User: The target is a precorrin-2 dehydrogenase/sirohydrochlorin ferrochelatase family protein: MRTTLMGLDLDGRDVLVAGGGPVAARRAARLVADGAVVTVVSPLACEDLLDLVDTAAVRWVEREVEEADVEDCWLVVAATGDRSADERLCGWAADRRVWSVCAGSASTGTARTPAVVDH

The starting design is a 92-residue minibinder: GRTRIRGVYRDPEDPNTIIVEADNMLMFIAIDEPRGRAIVRIYASDGNRYLMRVELPPGSTVEELLREVFRQLRSFLGEDLAERMLREVLRQ

Where do they meet?

Model: The binder's fifth strand lies along the target, with Arg49 and Leu51 making backbone hydrogen bonds to target Glu47 and Ala45, respectively. Binder Tyr50, Met52 and Phe76 gather around target Leu44, and binder Arg53 pairs with target Glu62. All structures and binding effects here are computed predictions, not measurements.

User: Binder Arg37, in the fourth strand, has no lasting target contact. Does lysine in place of Arg37 make a better binder?

Model: No, it is predicted to be no different. Lysine keeps the charge and likewise stays off the target.

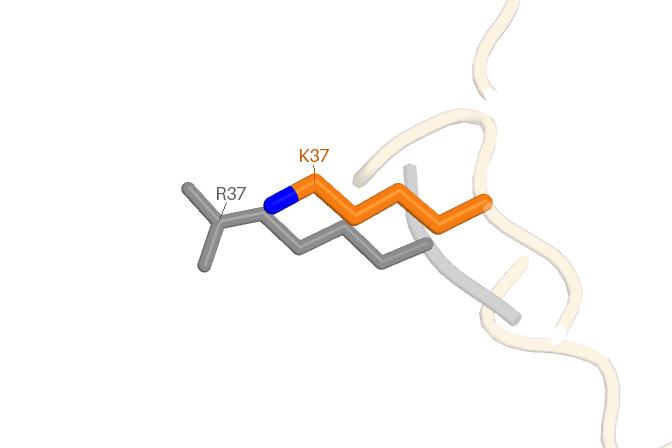
Lysine (orange) in place of binder Arg37 (gray), with no target residue, otherwise blue, near enough to draw. Each close-up shows one of several predicted models, with close polar atoms joined by dashes; only those that persist from model to model count as bonds in the text.

User: Binder Ile42, on that strand, grazes target Leu44. Is the mutant with leucine in place of Ile42 worse than the best design so far?

Model: No, it is modelled as equivalent. Leucine loses that faint contact, which suggests the contact matters little.

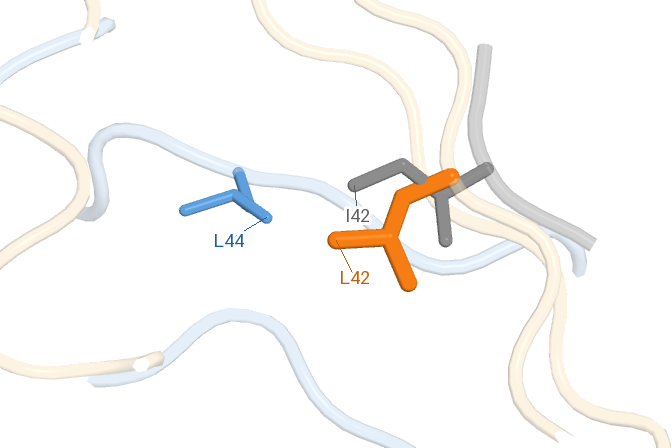
Leucine in place of binder Ile42, with target Leu44.

User: Binder Tyr50 rests against target Leu44, Ala45 and Cys46. Would I regret ordering histidine in place of Tyr50?

Model: Probably; predicted binding gets far worse. No reliable bound arrangement emerges. Perhaps the smaller, more polar ring covers this patch poorly.

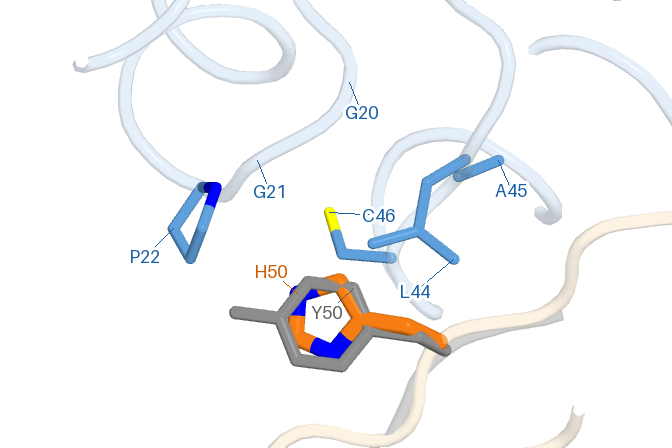
Histidine in place of binder Tyr50, with target Pro22, Leu44, Ala45 and Cys46.

User: On that same patch, is phenylalanine in place of Tyr50 a gain or a loss?

Model: Seemingly a wash, by the prediction. Phenylalanine keeps those contacts and adds target Pro22, so the hydroxyl looks dispensable. Tyrosine stays.

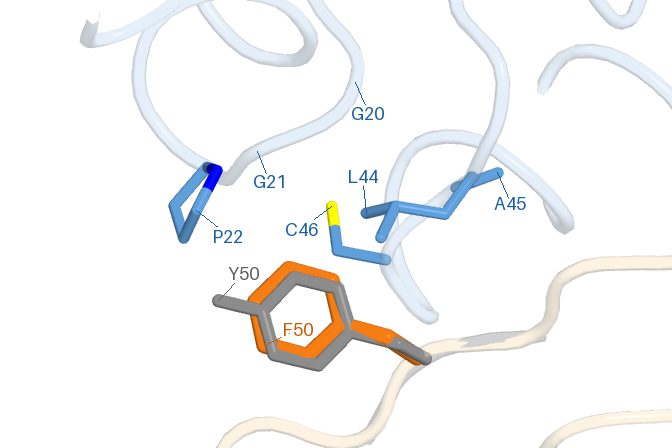
Phenylalanine in place of binder Tyr50, with target Pro22, Leu44, Ala45 and Cys46.

User: Back at the fringe of target Leu44, does aspartate in place of Ile42 improve the binder?

Model: No, it is predicted to be far worse, with no dependable placement on the target. A charge here may disrupt the binder's own hydrophobic packing.

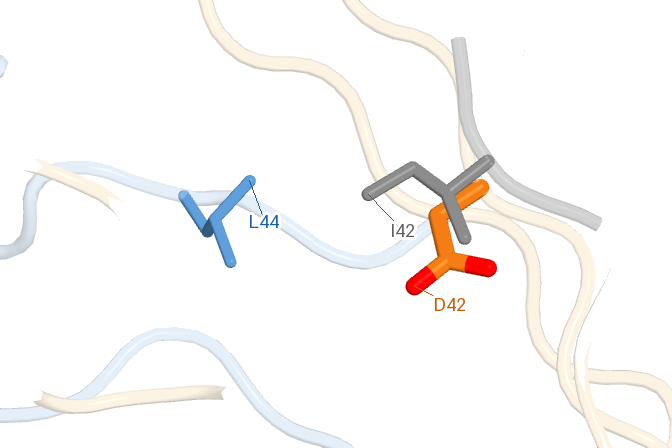
Aspartate in place of binder Ile42, with target Leu44.

User: Binder Arg53 forms a salt bridge with target Glu62. Is the mutant with asparagine in place of Arg53 worse?

Model: Yes, its computed binding is worse. Asparagine hydrogen-bonds to Glu62, but a short neutral amide probably cannot replace the attraction between opposite charges.

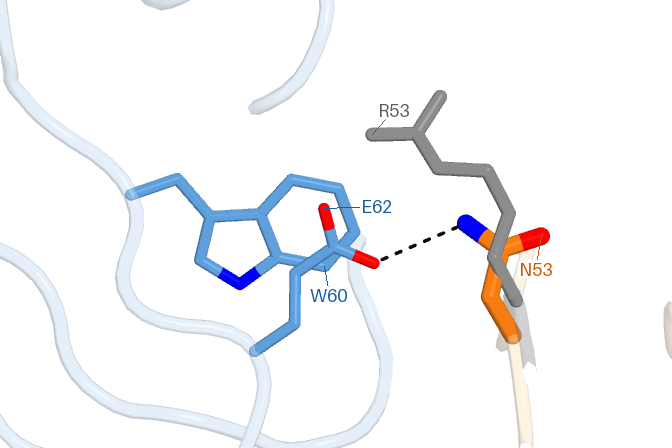
Asparagine in place of binder Arg53, with target Trp60 and Glu62.

User: Phe76, in the binder's first helix, leans on target Leu44. Would I regret histidine in place of Phe76?

Model: Not really; expected binding is unchanged. Histidine still meets Leu44, so a more polar ring seems tolerable here. The starting design remains the best so far.

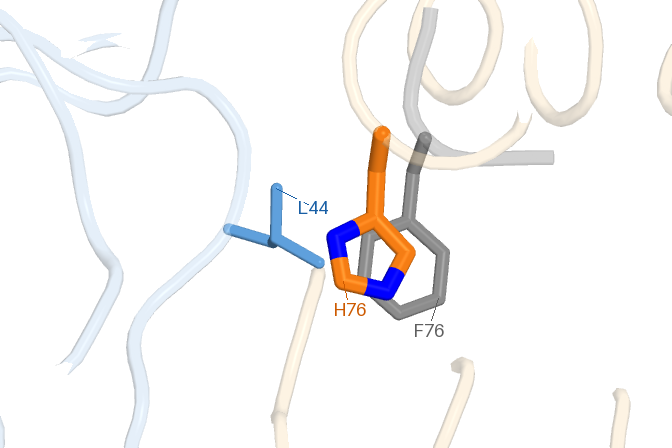
Histidine in place of binder Phe76, with target Leu44.

User: Binder Asn48, in the fifth strand, just brushes target Pro22. Is glutamine in place of Asn48 a gain or a loss?

Model: A predicted gain, and it is carried forward. Glutamine settles against target Pro22 and Cys46 and hydrogen-bonds to the backbone of target Glu47. Its extra methylene probably supplies the reach.

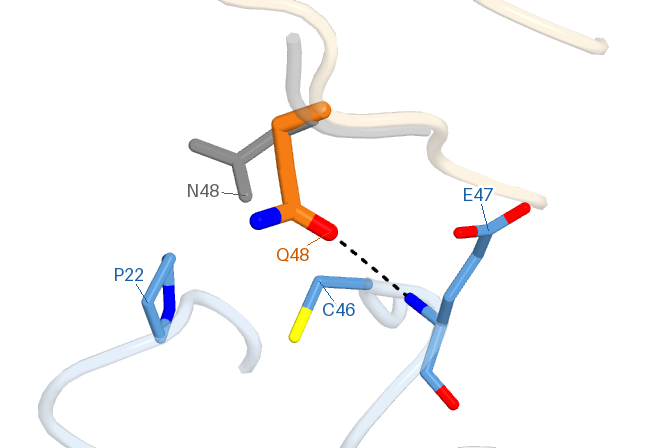
Glutamine in place of binder Asn48, with target Pro22, Cys46 and Glu47.

User: Binder Gly36, in the fourth strand, has no stable target contact. Does methionine in place of Gly36 help?

Model: No, modelled binding is no different. Even this long side chain finds no steady partner on the target, and glycine stays.

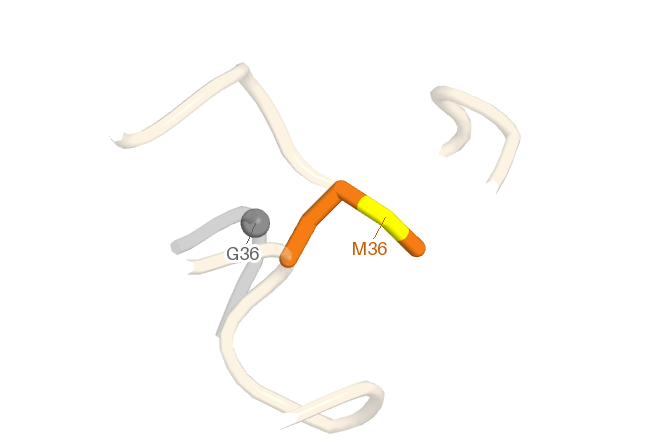
Methionine in place of binder Gly36, with no target residue near enough to draw.

User: Binder Leu51 bonds to the backbone of target Ala45 and sits against target Leu50. Is the mutant with isoleucine in place of Leu51 worse?

Model: Yes, far worse in the prediction. Both contacts persist, so they don't explain it. Branching nearer the backbone may fit poorly.

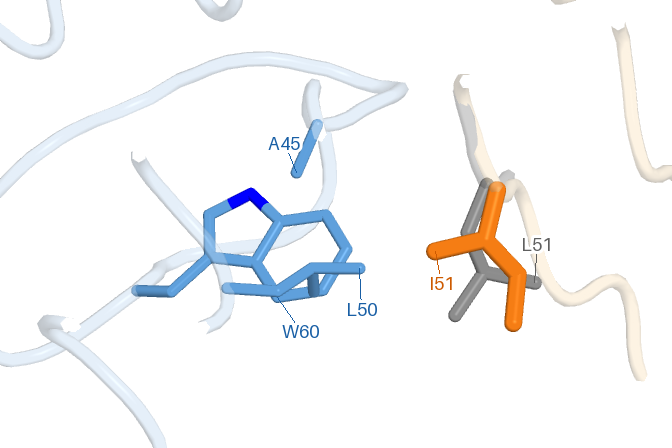
Isoleucine in place of binder Leu51, with target Ala45, Leu50 and Trp60.

User: Binder Gln48 now engages target Pro22, Cys46 and Glu47. Would I regret glutamate in place of Gln48?

Model: Not really; predicted binding is about the same. Glutamate keeps only the Pro22 contact, suggesting that length matters more than the hydrogen bond. Glutamine stays.

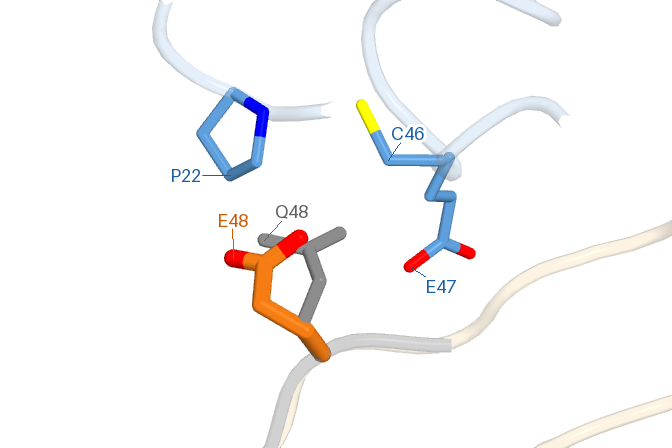
Glutamate in place of binder Gln48, with target Pro22, Cys46 and Glu47.

User: Binder Gln72, in the first helix, lies against target Pro43. Is leucine in place of Gln72 a gain or a loss?

Model: A computed gain, so it joins Gln48 in the best design so far. Leucine contacts target Pro43 and Glu64. Binder Arg71 also gains a salt bridge to target Glu64, and binder Leu73 reaches target Leu44. A nonpolar side chain probably suits the proline ring and seats the helix more snugly.

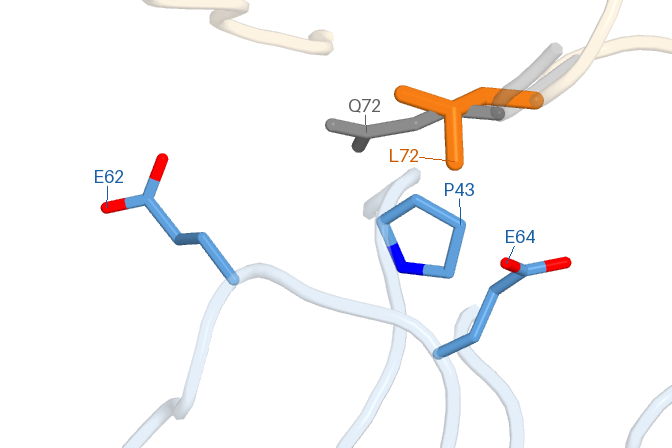
Leucine in place of binder Gln72, with target Pro43, Glu62 and Glu64.

User: Binder Arg71 now pairs with target Glu64. Does glutamate in place of Arg71 make a better binder?

Model: No, a worse one, as modelled. Glutamate hardly meets Glu64, and binder Leu73 loses target Leu44. Repulsion between like charges may contribute.

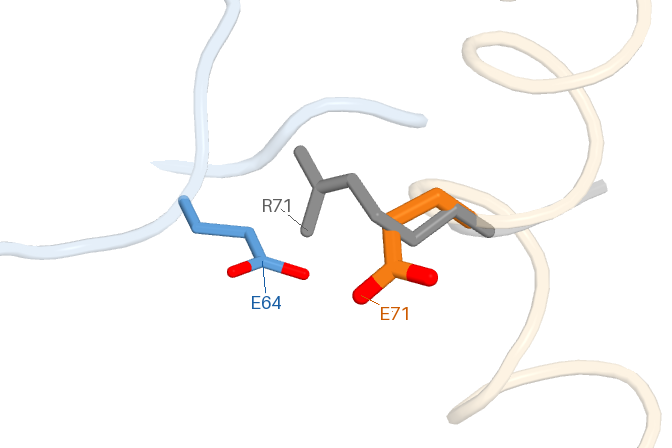
Glutamate in place of binder Arg71, with target Glu64.

User: Binder Ile42 still only skims target Leu44. Is the mutant with glutamine in place of Ile42 worse than the best design so far?

Model: Yes, it is predicted to be far worse. Glutamine holds no target contact. Binder Arg49 gains a salt bridge to target Glu47, but binder Tyr50 loses target Ala45 and binder Leu73 loses target Leu44. With leucine tolerated and both polar replacements costly, this position likely supports the binder's hydrophobic core.

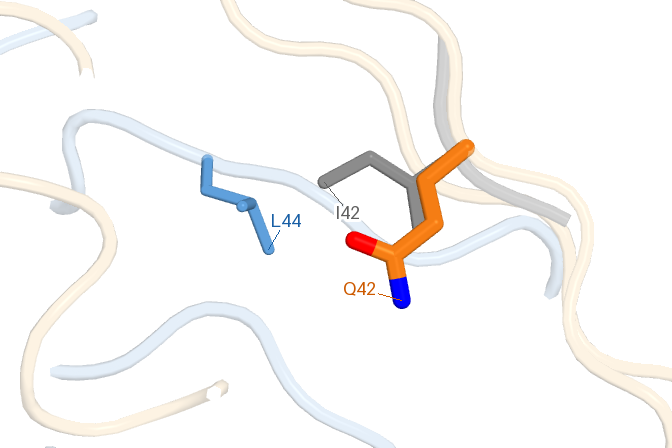
Glutamine in place of binder Ile42, with target Leu44.

User: Would I regret alanine in place of Arg71, the binder's salt-bridge partner for target Glu64?

Model: Probably; expected binding gets worse. Alanine makes no lasting target contact. Since it brings no repulsion, losing the bridge seems enough to hurt.

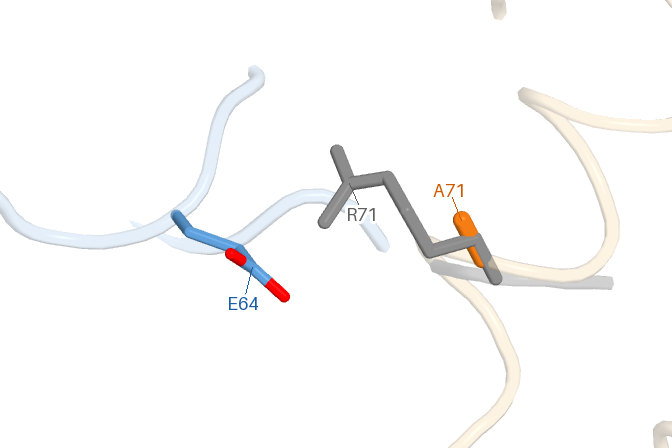
Alanine in place of binder Arg71, with target Glu64.

User: At that same bridge, is asparagine in place of Arg71 a gain or a loss?

Model: A predicted loss. Asparagine scarcely reaches target Glu64, so polarity apparently cannot substitute for arginine's length and charge.

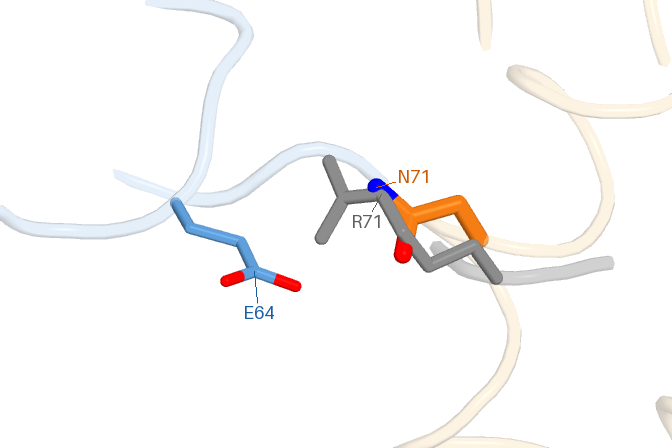
Asparagine in place of binder Arg71, with target Glu64.

User: Which design is best overall?

Model: The one with glutamine in place of Asn48 and leucine in place of Gln72: GRTRIRGVYRDPEDPNTIIVEADNMLMFIAIDEPRGRAIVRIYASDGQRYLMRVELPPGSTVEELLREVFRLLRSFLGEDLAERMLREVLRQ

It is predicted to bind far better than the start. Its confidently modelled interface also includes a hydrogen bond from binder Ser75 to target Asp82.

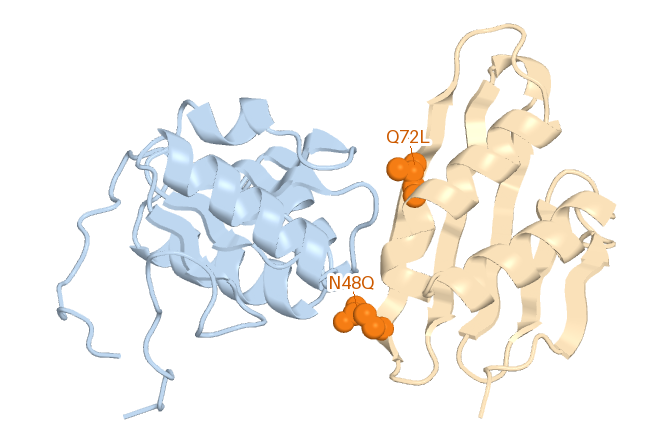
The final complex, target pale blue and binder pale orange, with binder Gln48 and Leu72 as orange spheres.

User: What does this target want from a binder?

Model: The predictions favor a strand that pairs with the backbone of target Ala45 and Glu47, plus nonpolar cover for target Pro43 and Leu44 from binder Met52, Leu72, Leu73 and Phe76, though histidine also serves at 76. On that binder strand, they favor the reach of glutamine or glutamate at 48, tyrosine or phenylalanine at 50, and leucine at 51. Binder arginines at 53 and 71 complement target Glu62 and Glu64, while binder position 42 suits isoleucine or leucine.

In the binder, the predictions argue against polar residues at 42, histidine at 50, isoleucine at 51, and giving up either salt bridge.